Biochemist: The target is a cyanobacterial biotin carboxylase, possibly just one domain of it, and the binder is a nanobody.

Target sequence: MNFRAFYGVVMTVAIAIATWFWMPPAWAMTQITLSDLSYKDCPAEFSEGLVTSDGSGNPANCFIITGTAKNPTNKMVYDADVYGRIYDANDNNVLPNRTRVGKIDEVPPGESNFEVRISVPVNNPLPLSLKQFKASGFASAVRIEHF

Starting nanobody: QVQLQESGGGLVMTGGSLRLSCAVSGRTAGIDTIAWFRQAPGKEREFVSGMRWFTGRTYSADSVKDRFTISRDKTKNTVYLQMNSLKPEDTAVYYCAATTDDPSYIPRSESDYNYWGQGTQVTVSS

Here is the predicted structure of the unmutated complex.
């Protein structure tokens, strides 16, 4: 590496670091704690004829995951993504290729009850184990609509 | 398979009201969101108002949110669009649409929707 190239690389890195520190903070996702997890059957209107969402068309069972959400901010969080691990009675992960299990439309400030609808392939035997559940979302409409 | 059929379009004077209906049938258990779109002549189809099927949460485009209301009659499996204070700019073909995908974001683009009705014409005259 010649001296000019090294000096240019060092200067470029220093400028990038400095501009990063002077940029206004990006809107950060709000972390939402989920606790008291349980699940129940969906009402019949959401269960009849249900198939998996992965495009396979395989039959699925509908469940509602319930619990307590804690939004630590004073602002409503919209469209919160729910993450977690779901295991069937044979300890197989029901969602082996992803950790996103669903969404919560609105999470008010403080503690609130939440419900998340999920679809589970019928070949995953009950009961289910729900582990490491958490959620996150934005308090404002910060989603970028660039596609 | 979800089937959607719109009705209730027609001619109305500026300032008037109209209620559109969307009959929903087929495998409705997997619906995530139902929405109304509209297409004016020479324009792209645009989002008007939508409803999360499971929770009933509604959302509307800013241009109509004070005048249009989406609602659902569970006993008839029908979705409505109540349109008040109509303007000539609201003249369009109105479409009912549904998606069975599960996005966390509010589905506002026509490409977010898998199922479409045939449309109903709304004409607002001065």
């Amino acid at each position: 590496m010649n001296f000019r190239a090294f000096y240019g690389v060092v200067m470029t890195v220093a400028i990038a670091i400095a501009t990063w520190f002077w940029m206004p903070p990006a809107w950060a996702m709000t972390q939402i704690t989920l606790s008291d997890l349980s699940y129940k059957d969906c009402p019949a209107e959401f269960s009849e004829g249900l198939v998996t969402s992965d495009g396979s068309g395989n039959p699925a069972n509908c469940f509602i995951i319930t619990g307590t959400a804690k939004n630590p901010t004073n602002k409503m969080v919209y469209d919160a993504d729910v993450y977690g691990r779901i295991y069937d009675a044979n300890d197989n992960n029901v969602l082996p290729n992803r950790t996103r299990v669903g969404k919560i439309d609105e999470v008010p400030p403080g503690e609130s009850n939440f419900e998340v609808r999920i679809s589970v392939p019928v070949n995953n035997p009950l009961p289910l184990s729900l582990k490491q559940f958490k959620a996150s979302g934005f308090a404002s409409a910060v989603r970028i609509e660039h596609f | 398979q979800v089937q959607l059929q719109e009705s209730g379009g027609g001619l109305v004077m500026t300032g008037g009201s109209l209620r559109l209906s969307c009959a929903v049938s087929g495998r409705t258990a997997g619906i995530d969101t139902i929405a109304w779109f509209r297409q004016a002549p020479g324009k792209e189809r645009e989002f008007v108002s939508g409803m999360r099927w499971f929770t009933g949460r509604t959302y509307s485009a800013d241009s109509v949110k004070d005048r249009f209301t989406i609602s659902r009659d569970k006993t008839k499996n029908t979705v409505y669009l109540q349109m008040n204070s109509l303007k000539p700019e609201d003249t369009a073909v109105y479409y009912c649409a549904a998606t069975t995908d599960d996005p966390s974001y509010i589905p506002r683009s026509e490409s977010d929707y898998n199922y479409w009705g045939q449309g109903t014409q709304v004409t607002v005259s001065s």

How does it sit?

Structural biologist: The structures here are modelled, and every verdict on binding is a prediction drawn from them, never a measurement. Numbering runs sequentially along each chain, not by an antibody scheme.

Ala29 in CDR1 and Trp53 and Phe54 in CDR2 gather around the target's Phe46. Nearby, the binder's Asp32 and Asp102 pair with target Lys103, while its Arg52 and Arg57 reach an acidic patch of target Asp79, Asp105 and Glu106.

Biochemist: Tell me plainly whether Pro103Val helps or harms binding.

Structural biologist: It is predicted to help, and becomes the running best. This CDR3 residue makes a backbone hydrogen bond to target Lys103 both before and after, so the contacts don't explain the gain. Perhaps removing the proline ring lets the loop settle more comfortably.

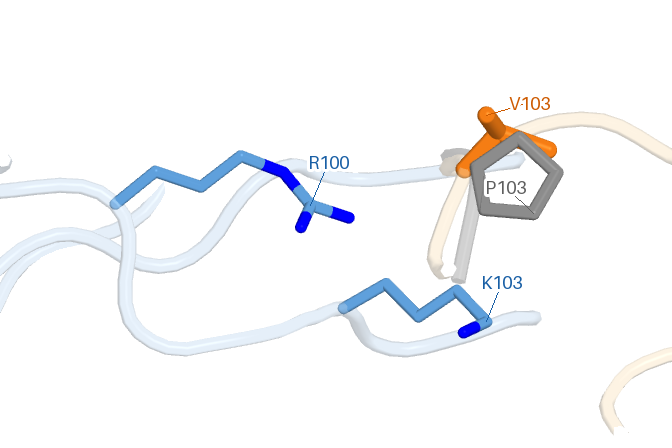
Pro103Val beside target Arg100 and Lys103, with the old side chain gray, the new one orange and target residues blue. In every panel, a dashed line is a polar contact in that particular model; the discussion ignores those that don't recur across predictions.

Biochemist: With Val103 in place, does Gly30Phe favour binding or disfavour it?

Structural biologist: The prediction strongly disfavours it. Gly30 in CDR1 only grazes target Leu50 and Arg117, and with phenylalanine there is no reliable binding pose. I suspect the ring has no room with the loop lying this way.

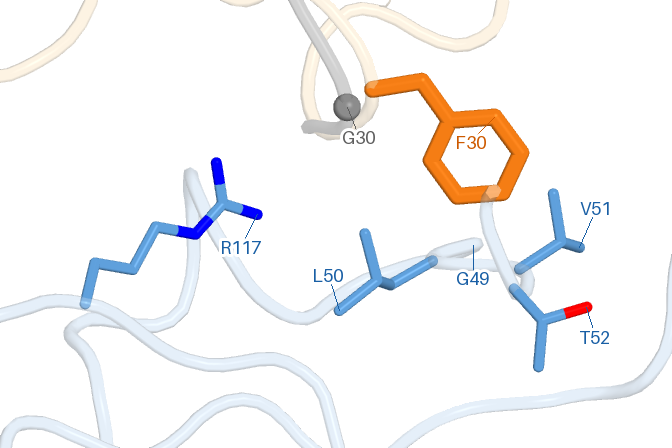
Gly30Phe laid onto the earlier pose, near target Leu50, Val51 and Arg117.

Biochemist: Does Phe54Ile reduce binding to the target?

Structural biologist: Yes, predicted binding falls sharply. The binder's Phe54 rests against target Phe46, Ile64 and Arg117, and the isoleucine variant finds no convincing placement. Isoleucine is hydrophobic too, so the site may need the reach and flat face of a ring.

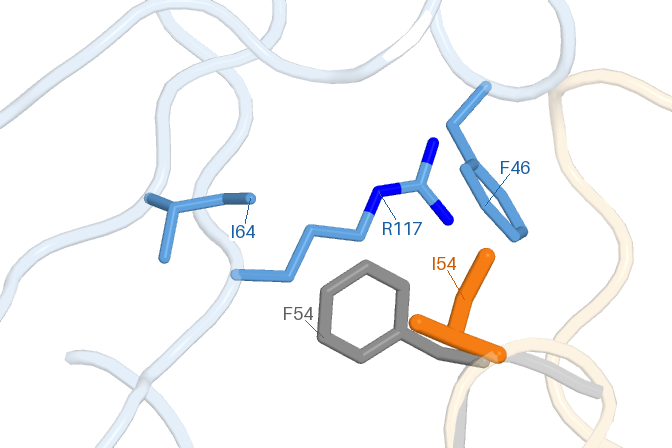
Phe54Ile laid onto the earlier pose, with target Phe46, Ile64 and Arg117.

Biochemist: Predict the consequence of Asp32Trp/Phe54Trp/Arg108Tyr for target engagement.

Structural biologist: Probably far weaker engagement, with no trustworthy pose. The swaps remove two salt bridges, Asp32 to target Lys103 and CDR3's Arg108 to target Glu145, and enlarge the ring that fits beside target Phe46. Any of the three could be responsible.

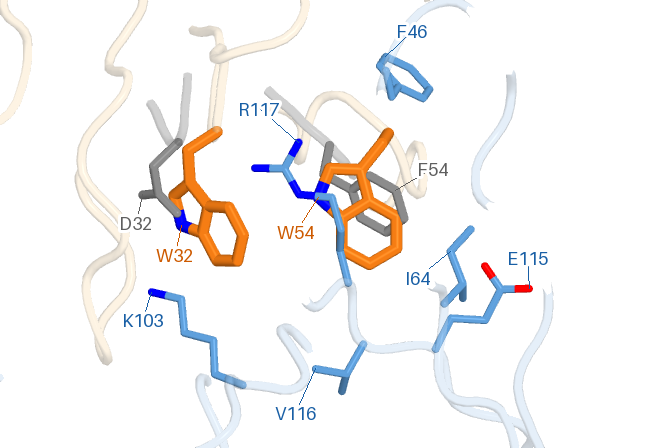
Phe54Trp and Asp32Trp with target Phe46, Ile64, Lys103 and Arg117.

Biochemist: Gly30Ala/Arg52Gly/Val103Thr: good idea or bad idea for binding?

Structural biologist: Bad idea by the prediction; binding drops steeply and the placement becomes uncertain. Glycine cannot replace Arg52's salt bridge to target Asp105 or its packing along Lys103. That is a plausible cause, but the added methyl at binder position 30 and the more polar side chain at 103 could also matter.

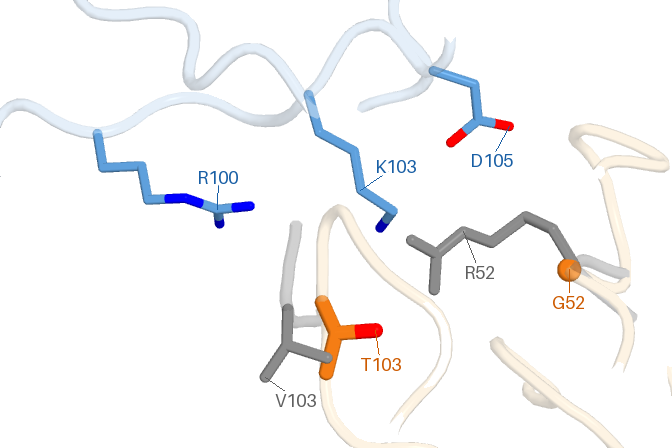
Arg52Gly and Val103Thr laid onto the earlier pose, near target Arg100, Lys103 and Asp105.

Biochemist: Does Ala29Trp/Arg57Ser/Asp102Trp help or harm?

Structural biologist: It is expected to harm binding badly, and no dependable pose emerges. Little Ala29 tucks against target Phe46 and Leu50, where tryptophan may be too bulky. The other swaps remove the charges that pair Arg57 with target Asp79, and Asp102 with target Arg100 and Lys103. I can't apportion the loss.

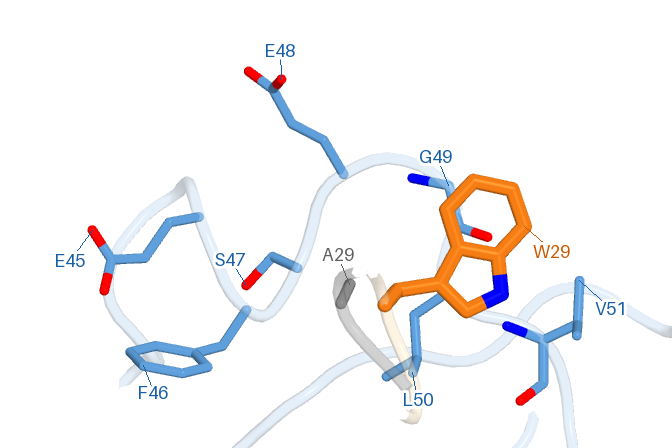
Ala29Trp laid onto the earlier pose, beside target Phe46, Gly49 and Leu50.

Biochemist: Is binding favoured or disfavoured by Arg52Lys/Arg57Gln/Asp102Asn?

Structural biologist: Heavily disfavoured in the model, which cannot place the binder with confidence. The swaps look mild, yet glutamine and asparagine cannot form the salt bridges of Arg57 and Asp102. Lysine keeps the charge facing target Asp105 but lacks arginine's broad hydrogen-bonding tip. Charge pairing seems important here, though no single pair is tested alone.

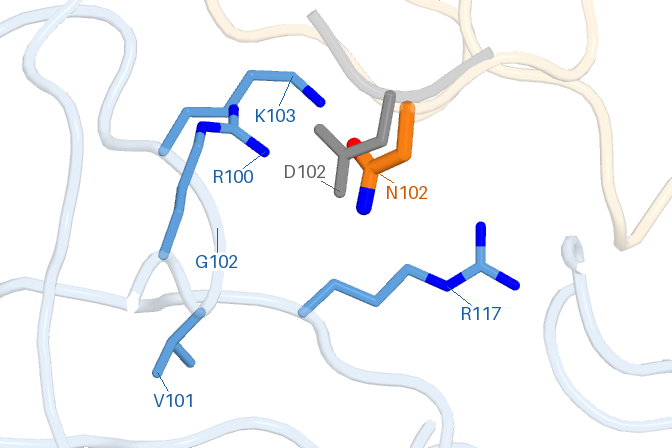
Asp102Asn laid onto the earlier pose, near target Arg100 and Lys103.

Biochemist: Does Ala29Pro reduce binding?

Structural biologist: No, predicted binding holds about level, so the running best stays as it is. Alanine packs against target Phe46 and Leu50, with a backbone hydrogen bond to Arg117; proline lies against target Val51 and Ser53 instead. The binder's Thr28 gains backbone-to-backbone bonds with target Gly49 and Val51, and its Arg27 bonds to the backbone of target Gly57. It looks like an even trade.

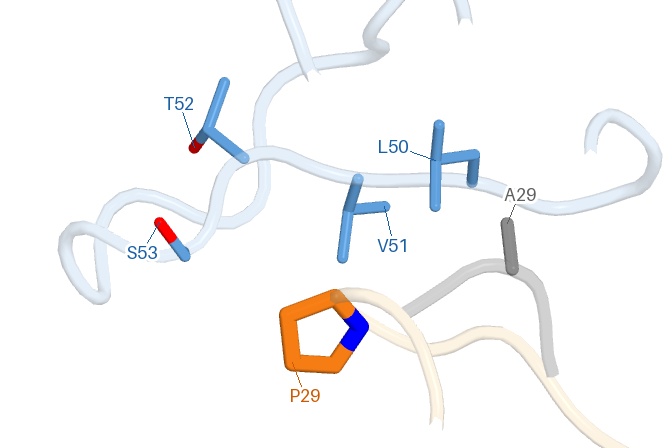
Ala29Pro with target Leu50, Val51, Thr52 and Ser53, the old binder laid onto the new pose.

Biochemist: What would you predict for engagement with Phe54Tyr?

Structural biologist: Probably much weaker engagement, with no credible pose. The only addition is a hydroxyl on the ring that meets target Phe46, Ile64 and Arg117. Taken with the isoleucine result, that suggests a snug site that suits phenylalanine's shape and has no room or partner for a polar tip.

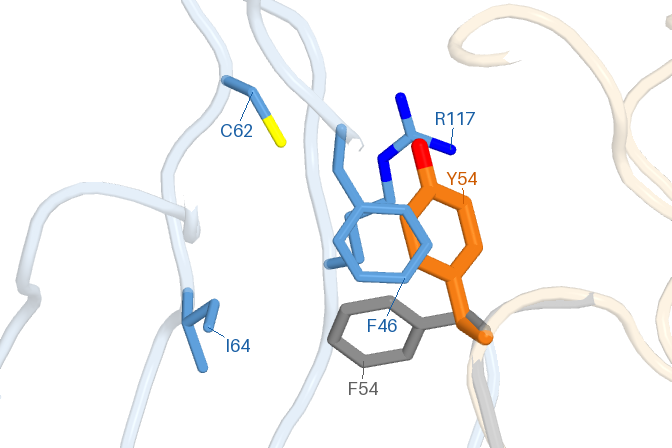
Phe54Tyr laid onto the earlier pose, among target Phe46, Cys62, Ile64 and Arg117.

Biochemist: Is Tyr105Arg a good idea or a bad one?

Structural biologist: Good idea; predicted affinity rises, and this round gives the new running best. Tyr105 in CDR3 packs against target Asp79 and Arg143. Arginine keeps the Asp79 contact and may suit its negative charge, although no salt bridge appears and the positive Arg143 is close. The binder's Arg27 also gains a hydrogen bond to the backbone of target Gly49, so the benefit may not be local.

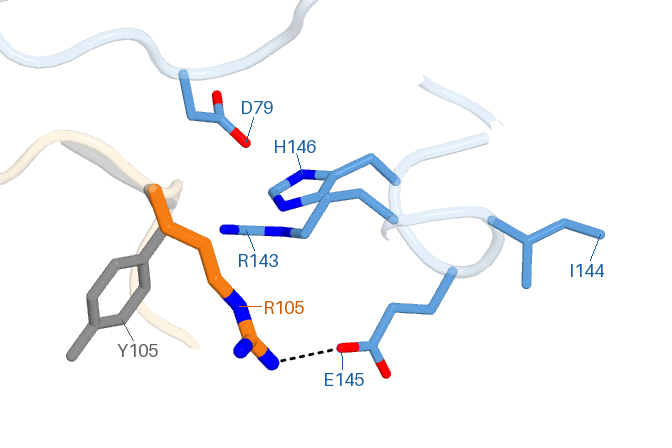
Tyr105Arg with target Asp79, Arg143 and Glu145.

Biochemist: Now with Val103 and Arg105, tell me whether Phe54Trp/Thr55Val/Tyr59Phe helps or harms.

Structural biologist: It harms predicted binding severely, leaving the pose unresolved. Tryptophan may again crowd the site by target Phe46, and valine lacks the hydroxyl Thr55 offers to target Asp105. Tyr59, also in CDR2, has no lasting target contact, making it a less obvious suspect.

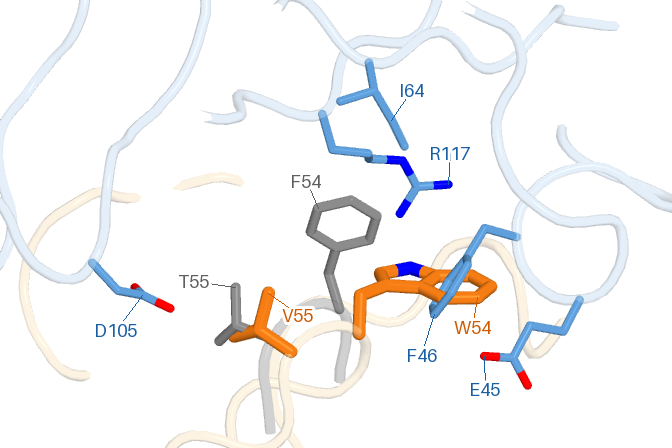
Phe54Trp and Thr55Val laid onto the earlier pose, near target Phe46, Ile64, Asp105 and Arg117.

Biochemist: Does Arg52Asn favour binding or disfavour it?

Structural biologist: It strongly disfavours predicted binding, and no reliable pose remains. This round isolates Arg52. Although it lies near the like charge of target Lys103, it packs along that residue and forms a salt bridge with Asp105. Short, neutral asparagine presumably does neither job.

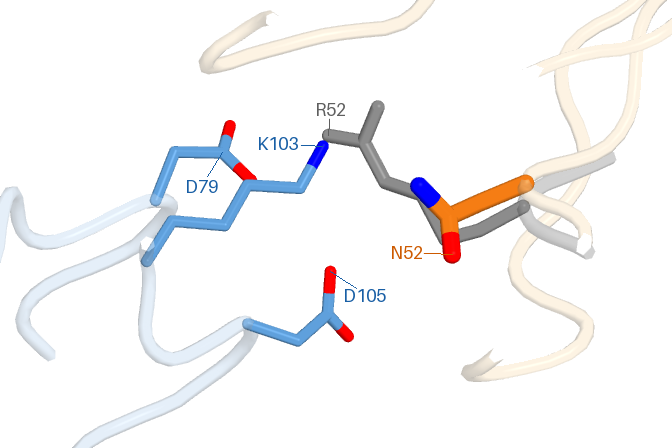
Arg52Asn with target Asp79, Lys103 and Asp105.

Biochemist: Would Arg52Tyr/Phe54Ile/Tyr59Gly reduce binding?

Structural biologist: Yes, the predicted loss is large, with no convincing placement. Tyrosine gives up the charge facing target Asp105, and Phe54Ile already fares poorly alone. Tyr59 has no stable contact to lose, and its contribution can't be separated from theirs.

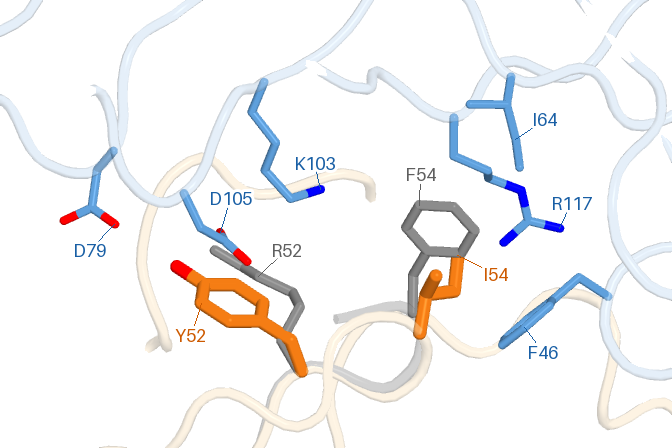
Phe54Ile and Arg52Tyr laid onto the earlier pose, with target Phe46, Ile64, Lys103 and Asp105.

Biochemist: Predict what Gly30Phe/Gly56Glu/Val103Tyr does to engagement.

Structural biologist: Probably far weaker engagement, and the pose is uncertain. Gly30Phe brings back the ring that may crowd target Leu50 and Arg117. Gly56 makes no regular contact, though glutamate could strain CDR2, and tyrosine adds bulk where Val103's backbone bonds to target Lys103. The cause stays open.

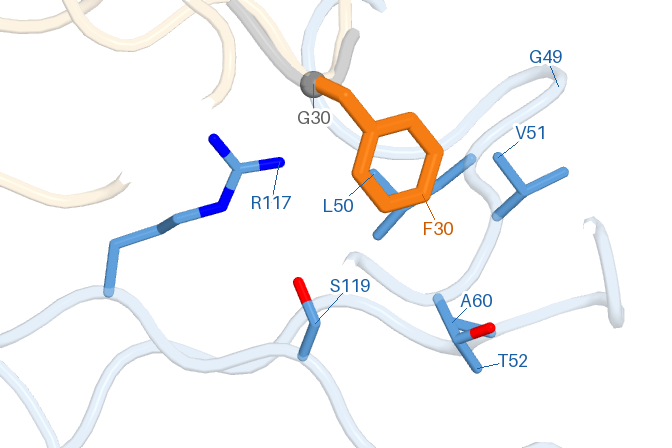
Gly30Phe laid onto the earlier pose, beside target Leu50, Val51, Arg117 and Ser119.

Biochemist: Ala29Pro/Gly30Phe/Arg108Ile: good or bad for binding?

Structural biologist: Good; modelled affinity rises, and all three swaps enter the running best. The pose shifts. Pro29 lies against target Val51, Thr52 and Ser53, while Phe30 packs against target Phe46, Leu50 and Arg117, the residues Ala29 used to contact. Ile108 meets target Phe147, a hydrophobic pairing, where arginine by now only brushes Glu145.

Thr28 again makes its backbone bonds to target Gly49 and Val51, and Phe54 adds contact with target Glu115. Two hydrogen bonds go: Arg27 to target Gly49, and Val103 to target Lys103. My inference is that proline repositions CDR1 and opens room for a ring that didn't fit beside alanine, but Ile108's share is unknown.

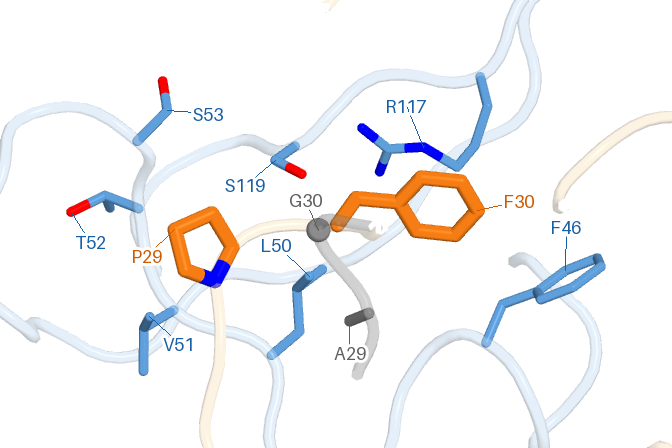
Ala29Pro and Gly30Phe with target Phe46, Leu50, Val51, Ser53 and Arg117, the old binder laid onto the new pose.

Biochemist: From there, does Pro29Ser/Arg57Leu/Tyr59Pro help or harm?

Structural biologist: The prediction is serious harm, with no dependable pose. Serine gives up proline's rigidity and its packing on target Val51, Thr52 and Ser53. Leucine cannot keep Arg57's salt bridge to target Asp79 or its hydrogen bond to the Asp105 backbone. Tyr59 only skims target Asp79 and Phe147, but proline could distort the binder's backbone there. Any of these might contribute.

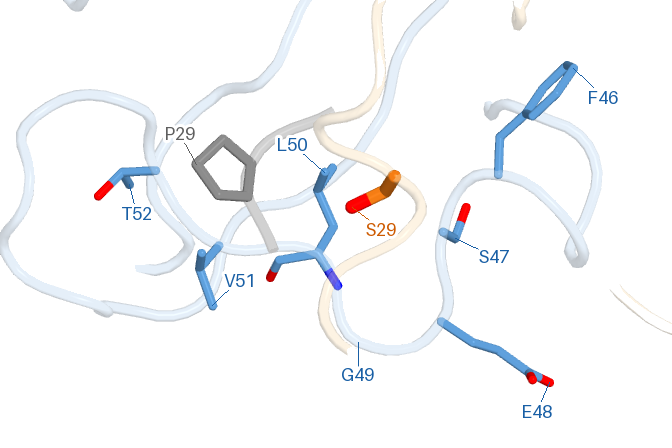
Pro29Ser laid onto the earlier pose, near target Leu50, Val51 and Thr52.

Biochemist: Which design comes out best overall?

Structural biologist: The one carrying Ala29Pro/Gly30Phe/Pro103Val/Tyr105Arg/Arg108Ile. Its predicted binding is far better than the starting design's, and its interface is modelled with confidence.

Final nanobody: QVQLQESGGGLVMTGGSLRLSCAVSGRTPFIDTIAWFRQAPGKEREFVSGMRWFTGRTYSADSVKDRFTISRDKTKNTVYLQMNSLKPEDTAVYYCAATTDDVSRIPISESDYNYWGQGTQVTVSS

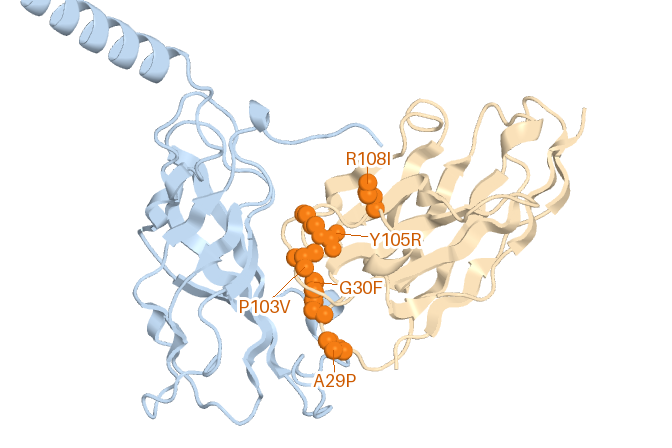
The whole final complex, with the target pale blue, the binder pale orange and side chains that differ from the start as orange spheres.

Biochemist: So what does this target want from a binder?

Structural biologist: The predictions favour aromatic packing around target Phe46, supplied by the binder's Phe30, Trp53 and Phe54. Position 54 seems especially particular: isoleucine and tyrosine each fare poorly alone, as does every combination containing tryptophan there. Phe30 is favoured only in the company of Pro29 and Ile108, with Thr28 bonding backbone to backbone with the target's loop.

They also favour matched charges and hydrogen bonds: Arg52 and Thr55 toward target Asp105, Arg57 toward target Asp79, Asp32 toward target Lys103, and Asp102 toward target Arg100 and Lys103. Of these, only Arg52 is tested alone. In CDR3, Val103 and Arg105 each improve the prediction, though neither has a notable contact in the final pose, and hydrophobic Ile108 joins framework Phe47 against target Phe147.

By these predictions, avoid reshaping Phe54, neutralising the charges at positions 32, 52, 57 and 102, or adding bulk at position 30 while CDR1 keeps its original arrangement.